# Replacements in an antibody Fv modelled against an acyl-CoA thioester hydrolase

Target, an acyl-CoA thioester hydrolase from Actinomycetota (possibly a single domain): MPAVWSAPVRFVECDQQGVAFNAHYLTWADEAVNAWWVAAGVPYGALAAWGVEYYVKATALDWSSSARYGDTVEVDAELAQLGRTSLTLALTVRVGERVCCTVRTTYVATAGGRPVPWPDEVRELVSAG

Starting Fv: VH: EVQLVQSGAEVKKPGASVKVSCKASGYTFKNFFIYWVRQAPGQGLEWIGEINPFDDETNFNEKFKSRATLTVDTSTSTAYLELSSLRSEDTAVYYCARGHSGQYWGQGTLVTVSS VL: DIQMTQSPSSLSASVGDRVTITCKASQNVYKYLAWFQQKPGKAPKGLIRSASYLYSGVPSRFSGSGSGTDFTLTISSLQPEDFATYYCQQSVEVPYTFGQGTKVEIK

A model of the two together, with the target as the first chain:
């Protein structure tokens, strides 16, 4: 399965032993989520015409190994849950076949500061996979 | 092509229950809510509730919440509406529809409640 | 619950007429508004979702407009097959309520 996002681990992302700091996994996950939305056909800002935004409600990370300077991280993404107002992506941060971190991020669609259903267009686009 | 095919007409006595089925085809069943809507003779449309086949999340019109049960069987791509404690005013055509797109409706199931 | 009020409740028109049906929501429904057509003895048929998006296969003489609380369905040149009852429905908040319907009859 091709990754939705990929990047080399940068020197500035690492400690003195060349191990990537945990916080950067969130940044990589966020980049992968944006790429996933674009690939689904819902580019950044597309919901604004609806008066709708989405935001992160919760994120959970589980590390199983480290990415290091010199590695190329790849992030896979899949739709794990599609609810009325919420959507959960399951992301895998890996180096080659080695899983470094799994991430589950839940998004909520909102309008006027409260949860609303995902627009039908969005549900159709993200369900086309 | 997307299709929703419902079970046949039912005649019930007051106090009984009815279970209407809705078999979906032509799309990924788990990705779309199934809505249930009814229409009493000569009347408008009344939304009953919805179920998400992804996780069995249900939302109801409060009017029906105590008597209606919505379920799905993902292995057969089939949704079910069960309505208990039937009254004569429950006589209606019951429709399933694929939610959030609103385009695809079942053919309707007439439920007649009479003594 | 959000109440959806259609105007008019019925109308008579001739083939070729421009027909306008309005739908007002009691609260902001943003663009979560759909229009349906129903002929006697048939299931409703979706015409428009998201206030203005026509479903595939719906003739271009149908159009929808509006956002928030005020919405309009327009048939630019009424055809014989358009004599039916039309319903709006909001889908922003459970229960997803319908308008009372607008019956379009031959004059």
């Amino acid at each position: 399965m091709p990754a939705v996002w990929s990047a080399p681990v940068r020197f500035v992302e690492c400690d003195q032993q060349g191990v990537a700091f945990n916080a950067h996994y969130l940044t990589w996950a966020d980049e992968a989520v944006n790429a996933w939305w674009v690939a689904a056909g819902v580019p950044y800002g597309a919901l604004a015409a609806w008066g709708v935004e989405y935001y992160v409600k919760a994120t959970a990370l589980d590390w199983s190994s480290s990415a290091r300077y010199g590695d190329t991280v790849e992030v896979d993404a899949e739709l794990a849950q599609l609810g009325r107002t919420s959507l959960t992506l399951a992301l895998t941060v890996r180096v080659g076949e080695r899983v470094c971190c799994t991430v589950r991020t839940t998004y909520v669609a909102t309008a006027g500061g409260r949860p609303v259903p995902w627009p039908d267009e969005v549900r159709e686009l993200v369900s086309a996979g | 092509e997307v299709q929703l095919v419902q079970s046949g007409a039912e005649v019930k006595k007051p106090g009984a229950s009815v279970k209407v089925s809705c078999k979906a085809s032509g799309y990924t069943f788990k990705n779309f809510f199934i809505y249930w809507v009814r229409q009493a003779p000569g009347q408008g449309l009344e939304w009953i509730g919805e179920i998400n086949p992804f996780d069995d999340e249900t939302n109801f019109n409060e009017k029906f919440k105590s008597r209606a049960t919505l379920t799905v069987d993902t292995s057969t791509s089939t949704a079910y509406l069960e309505l208990s404690s039937l009254r004569s005013e429950d006589t209606a055509v019951y429709y399933c529809a694929r939610g959030h797109s609103g385009q695809y409706w079942g053919q309707g199931t007439l439920v007649t409640v009479s003594s | 619950d959000i109440q959806m009020t259609q105007s008019p409740s019925s109308l008579s028109a001739s083939v070729g007429d421009r027909v306008t049906i309005t739908c007002k929501a009691s609260q902001n429904v943003y663009k979560y508004l759909a229009w349906f057509q129903q002929k006697p003895g048939k299931a409703p048929k979706g015409l428009i979702r998201s206030a203005s998006y026509l479903y595939s296969g719906v003739p271009s003489r149908f159009s929808g407009s509006g956002s928030g609380t005020d919405f309009t369905l327009t048939i630019s040149s009424l055809q014989p097959e358009d004599f039916a009852t039309y319903y709006c429905q909001q889908s922003v908040e459970v229960p997803y309520t319908f308008g009372q319907g607008t019956k379009v009859e031959i004059k």

The site comprised a strand and loop from Leu79 to Arg84, a loop from Ala111 to Pro119, a helix from Asp120 to Ser127, and a patch around Trp50. All structures and outcomes were computed, and none was measured experimentally.

The prefixes H: and L: mark the binder's heavy and light chains, and residues without a prefix belong to the target. Numbering is sequential along each chain and follows no antibody scheme. Each variant was built on, and compared with, the best design so far, called the reference.

## 1. H:N52K/H:H100F/L:V92S

H:N52K/H:H100F/L:V92S scored far below the starting design. In the reference, H:Asn52 in CDR-H2 hydrogen-bonded to the Leu82 backbone, H:His100 in CDR-H3 rested on Pro117, and L:Val92 in CDR-L3 lay against Val116. The variant could not be placed reliably on the target, so its contacts were unknown. A long, charged lysine may have fitted poorly where a short amide met the backbone, but any of the replacements could have been responsible.

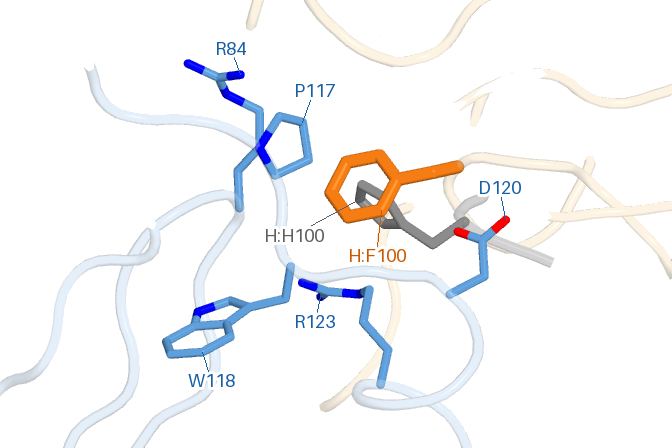
H:H100F near target Arg84, Pro117, Asp120 and Arg123, with the old side chain gray, the new one orange and target residues blue. The close-ups each come from a single predicted structure, whose polar contacts are dashed; some don't hold up in repeat predictions, and the text doesn't count them.

## 2. H:D55T/L:R49N/L:E93Q

H:D55T/L:R49N/L:E93Q left predicted affinity essentially unchanged, and the reference was kept. In CDR-H2, H:Thr55 gave up the aspartate's hydrogen bond to Gln81 and only grazed Leu82. At framework position L:49, a hydrogen bond to Glu121 took the place of a salt bridge, while L:Gln93 in CDR-L3 lost the salt bridge to Arg114. These charge pairs appeared dispensable, perhaps because water competes for them, although a new contact between H:Asn31 and Leu82 may have compensated.

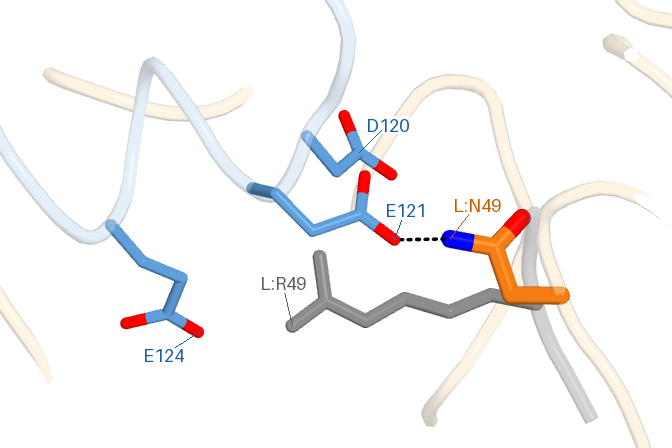
L:R49N beside target Asp120, Glu121 and Glu124.

## 3. H:T28N/H:N31F/L:K31N

H:T28N/H:N31F/L:K31N was predicted to improve binding and became the reference. In CDR-H1, H:Asn31 had packed only against Ser127. H:Phe31 also reached Leu79, Leu82 and Val126, and its backbone hydrogen-bonded to Arg123. H:Asn28 merely brushed Ser127, and L:Asn31 in CDR-L1 stayed in light contact near Trp50. Covering the hydrophobic patch between strand and helix with an aromatic ring was the likeliest source of the gain, though this replacement was not tested alone.

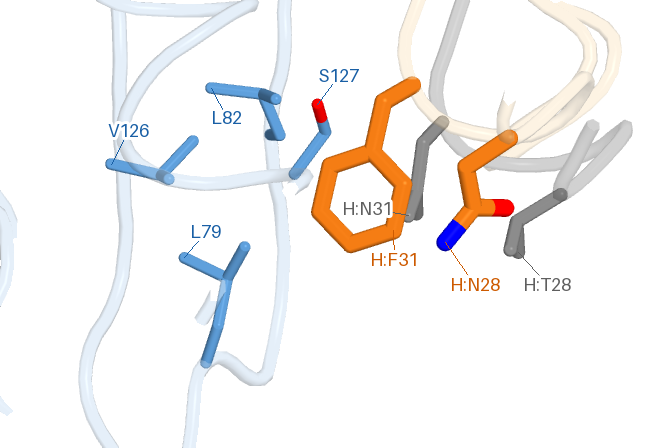
H:N31F/H:T28N with target Leu79, Leu82, Val126 and Ser127.

## 4. H:F33W/L:Y30V/L:Y96G

Predicted affinity was much lower for H:F33W/L:Y30V/L:Y96G, which was discarded. H:Phe33 in CDR-H1 had sat against Gly83, Arg84 and Arg123. L:Tyr30 in CDR-L1 had covered Ala111, and L:Tyr96 in CDR-L3 had lightly touched Arg84 and Pro117. No dependable binding orientation emerged for the variant. Tryptophan may have crowded the space between the arginines, or removing both tyrosine rings may have left gaps.

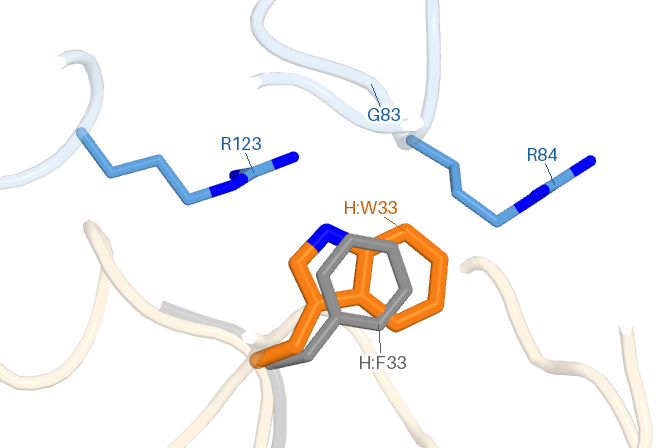
H:F33W, superimposed on the reference pose, with target Gly83, Arg84 and Arg123.

## 5. H:F31L/H:F32T/L:N31L

H:F31L/H:F32T/L:N31L underperformed in silico and was not retained. H:Leu31 kept only the Ser127 contact, suggesting that hydrophobicity without the ring's reach was insufficient. Its neighbour H:Phe32 had lain along Arg123, Glu124 and Ser127, whereas threonine made no lasting contact. The salt bridge from H:Arg98 to Glu124 also disappeared. L:Leu31 packed against Trp50, but evidently did not offset these losses.

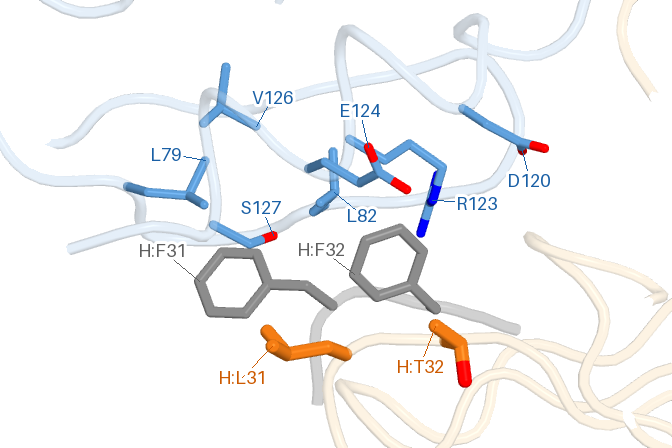
H:F31L/H:F32T with target Leu79, Leu82, Arg123, Glu124, Val126 and Ser127.

## 6. H:F54Q/H:G102K

H:F54Q/H:G102K was predicted to destabilize the complex, so the reference stood. H:Phe54 in CDR-H2 had covered the strand from Leu79 to Leu82. Glutamine still packed against Gln81 and added hydrogen bonds to the Ala80 and Leu82 backbone. In CDR-H3, H:Lys102 formed a salt bridge with Asp120, which glycine had scarcely touched. Meanwhile, H:Phe31 lost Leu82, Val126 and its hydrogen bond to Arg123. The new polar bonds, which carry a cost in displaced water, apparently did not repay the lost hydrophobic packing.

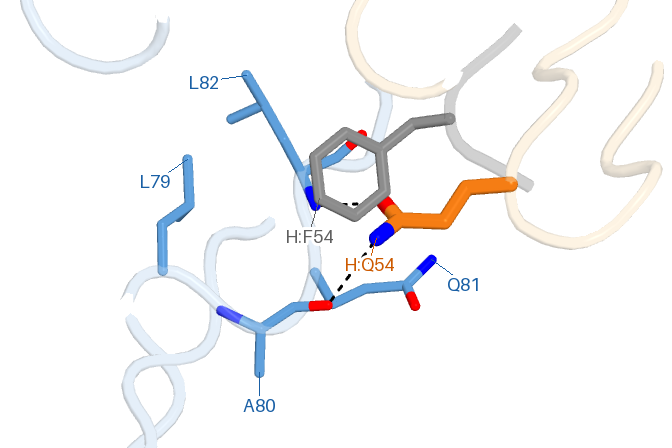
H:F54Q against target Leu79, Ala80, Gln81 and Leu82.

## 7. H:N52Y/L:S50T

H:N52Y/L:S50T was predicted to impair binding severely and was dropped. H:Tyr52 preserved the hydrogen bond to the Leu82 backbone and added packing against Leu82 and Gly83. However, H:Phe31 lost Leu79 and Val126, and H:Phe54 lost Ala80. L:Thr50 in CDR-L2, like the serine before it, hardly touched Trp50. The bulkier residue at H:52 may have pushed the neighbouring rings off their patch, which would fit the poor result of the lysine-containing variant 1.

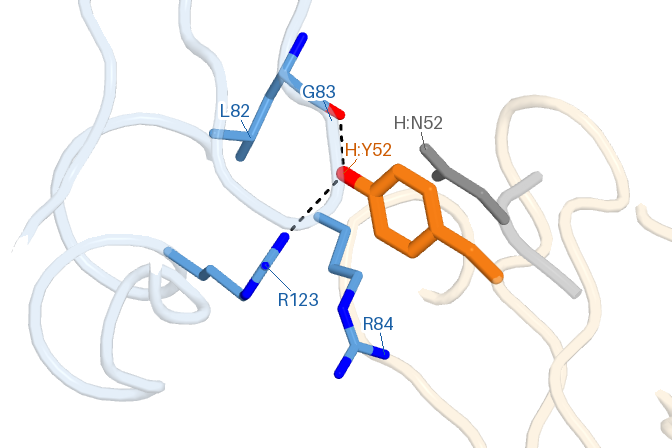
H:N52Y with target Leu82, Gly83, Arg84 and Arg123.

## 8. L:S52T/L:Y53F/L:Y96T

L:S52T/L:Y53F/L:Y96T outperformed the reference in silico and succeeded it. In CDR-L2, L:Phe53 packed against Trp50, where tyrosine had made no stable contact, while L:52 remained off the target. L:Thr96 gave up the tyrosine's faint contacts with Arg84 and Pro117. Arg84 gained a salt bridge with H:Glu50 and a hydrogen bond with the L:Val92 backbone. The benefit could have come from the more hydrophobic ring at Trp50, from extra room for Arg84, or from both.

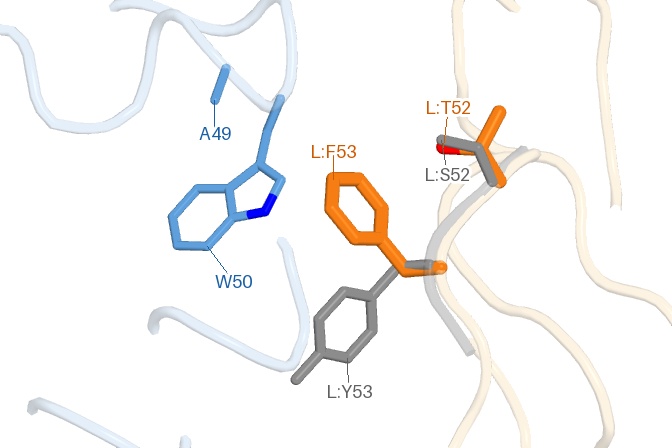
L:Y53F/L:S52T near target Ala49 and Trp50.

## 9. H:F31Y/H:F32Y/L:Y30D

Predicted affinity was lower with H:F31Y/H:F32Y/L:Y30D, and the reference was unchanged. H:Tyr31 kept most of the phenylalanine's contacts but lost Leu82, and H:Tyr32 kept Arg123 but lost Glu124. CDR-H3 lost its backbone hydrogen bonds to Asp120 and the H:Arg98 salt bridge with Glu124. L:Asp30 exchanged packing on Ala111 for a salt bridge with Arg114. The added hydroxyls may have unsettled the heavy chain's fit against the helix, although the missing ring at L:30 could also have contributed.

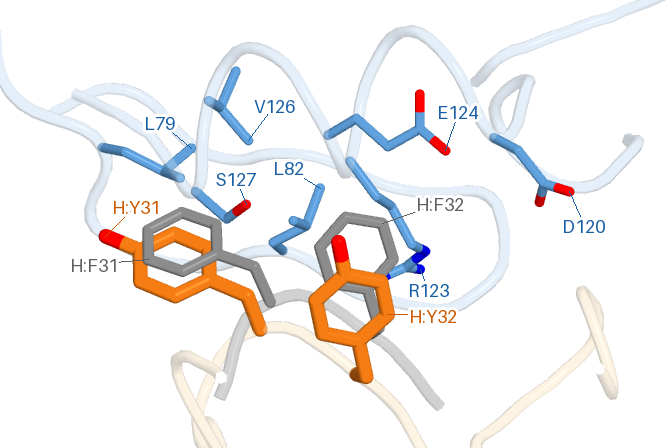
H:F31Y/H:F32Y with target Leu79, Leu82, Asp120, Arg123, Glu124 and Val126.

## 10. H:F32N/L:Y30L/L:V94K

H:F32N/L:Y30L/L:V94K scored well below the reference, a large loss, and was set aside. H:Asn32 no longer engaged Arg123 or Glu124, and L:Leu30 only skimmed Ala111 and Val116. In CDR-L3, L:Lys94 packed against Arg84 as valine had, but brought like charges together. H:Phe31 also lost Val126, and L:Phe53 lost Trp50. Removal of the rings and charge repulsion were both plausible causes.

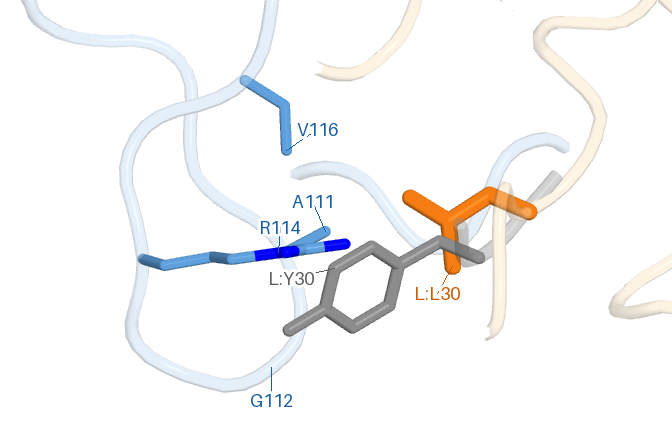
L:Y30L near target Ala111, Gly112, Arg114 and Val116.

## 11. H:F33L/H:D55W

H:F33L/H:D55W was predicted to impair binding and was not carried forward. Phenylalanine had packed against Arg84 and Arg123, whereas H:Leu33 barely reached Arg123. H:Trp55 lay against Gln81 and Gly83 without the aspartate's hydrogen bond. Because variant 2 had tolerated losing that bond, suspicion fell on H:33, where a flat ring would suit the arginine side chains. A penalty from the bulk of tryptophan could not be excluded.

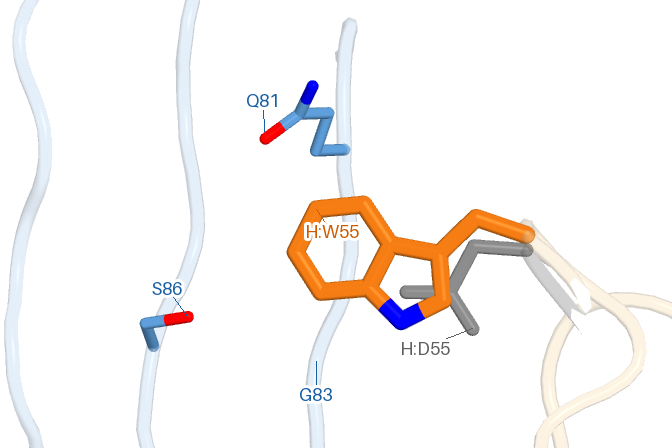
H:D55W with target Gln81, Gly83 and Ser86.

## 12. H:Q103E/L:Y55N

With H:Q103E/L:Y55N, predicted affinity was higher, and this variant became the reference. H:Gln103 in CDR-H3 had grazed Glu124, L:Tyr55 in CDR-L2 had made no consistent contact, and neither new residue engaged the target. Elsewhere, H:Phe32 and H:Ser101 gained packing against Asp120, and H:His100 against Pro117. Direct contacts did not explain the result, though the replacements may have let CDR-H3 settle closer to the target.

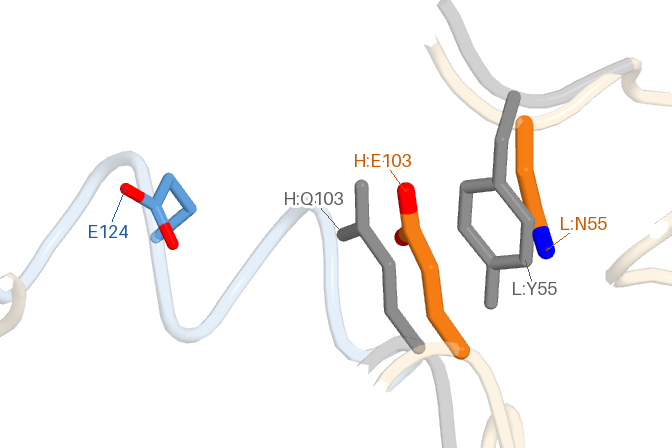
H:Q103E/L:Y55N with target Glu124.

## 13. H:N28Y/H:F33D/L:S50F

H:N28Y/H:F33D/L:S50F scored below the reference and was discarded. H:Tyr28 packed against Ser127, as asparagine now did. H:Asp33 lost the ring's packing against Gly83, Arg84 and Arg123 and formed no salt bridge, despite its complementary charge. L:Phe50 traded a hydrogen bond to Trp50 for packing against Trp50 and Pro119, while L:Asn31 lost its packing on Trp50. As in variant 11, removing the ring at H:33 was a likely, though not isolated, cause.

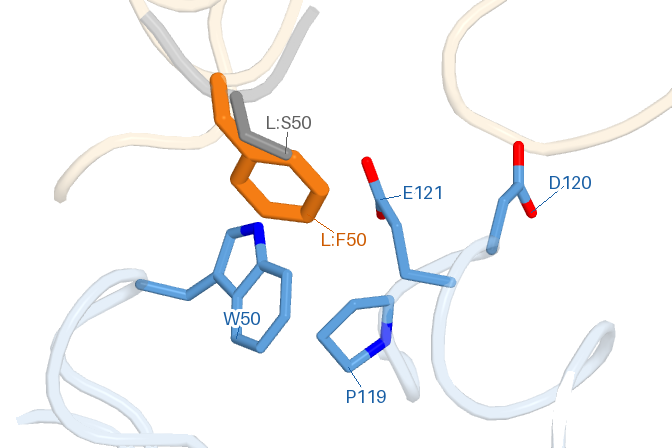
L:S50F with target Trp50, Pro119, Asp120 and Glu121.

## 14. H:S101F/L:R49H

H:S101F/L:R49H was predicted to destabilize the complex greatly, and the reference was retained. H:Ser101 in CDR-H3 had hydrogen-bonded to Asp120 through both backbone and side chain, and L:Arg49 had formed a salt bridge with Glu121. The variant's position on the target was too uncertain for contacts to be assigned. Since variant 2 had tolerated asparagine at L:49, the likelier problem was a large ring replacing a small hydroxyl beside Asp120.

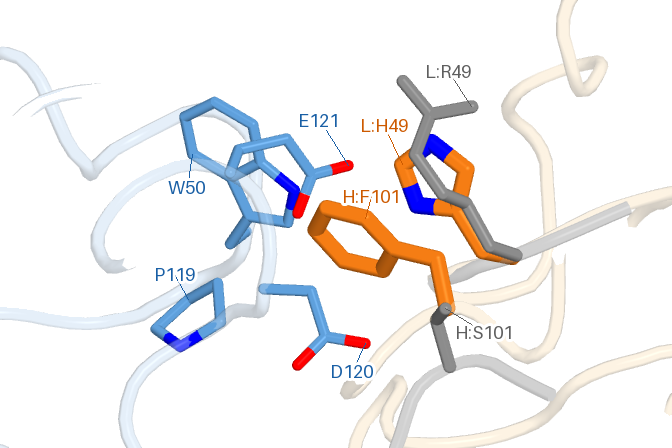
H:S101F/L:R49H, superimposed on the reference pose, with target Trp50, Pro119, Asp120 and Glu121.

## The best design and what the target favored

Variant 12 was best overall, with a confidently modelled interface and far higher predicted affinity than the start. It carried H:T28N/H:N31F/H:Q103E and L:K31N/L:S52T/L:Y53F/L:Y55N/L:Y96T.

Final Fv: VH: EVQLVQSGAEVKKPGASVKVSCKASGYNFKFFFIYWVRQAPGQGLEWIGEINPFDDETNFNEKFKSRATLTVDTSTSTAYLELSSLRSEDTAVYYCARGHSGEYWGQGTLVTVSS VL: DIQMTQSPSSLSASVGDRVTITCKASQNVYNYLAWFQQKPGKAPKGLIRSATFLNSGVPSRFSGSGSGTDFTLTISSLQPEDFATYYCQQSVEVPTTFGQGTKVEIK

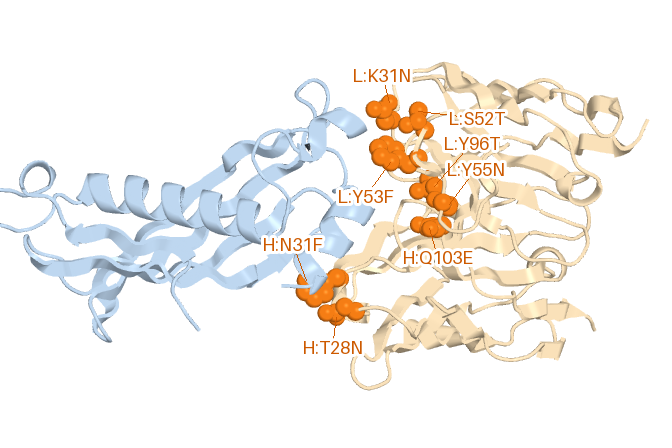
The final complex, with the target pale blue, the binder pale orange and side chains that differ from the start as orange spheres.

The predictions favored a cluster of heavy-chain phenylalanines: H:Phe31 over Leu79, Leu82 and Val126, H:Phe54 along the adjoining strand, H:Phe32 against the helix, and H:Phe33 against Arg84 and Arg123. Small polar residues suited the close approaches, with H:Asn52 at the Leu82 backbone and H:Ser101 at Asp120. On the light chain, the favored design placed L:Phe53 on Trp50, L:Tyr30 on Ala111 and the unvaried L:Tyr32 on Val116 and Pro117. It also had a small residue at L:96 and paired H:Glu50 with Arg84.

Because replacements were always tested in groups, each preference remained an inference. The salt bridges to Glu121 and Arg114 appeared optional. The predictions argued against enlarging H:52 or H:101, against replacing the heavy-chain phenylalanines even with other aromatics, and against trading ring packing for new hydrogen bonds or charge pairs.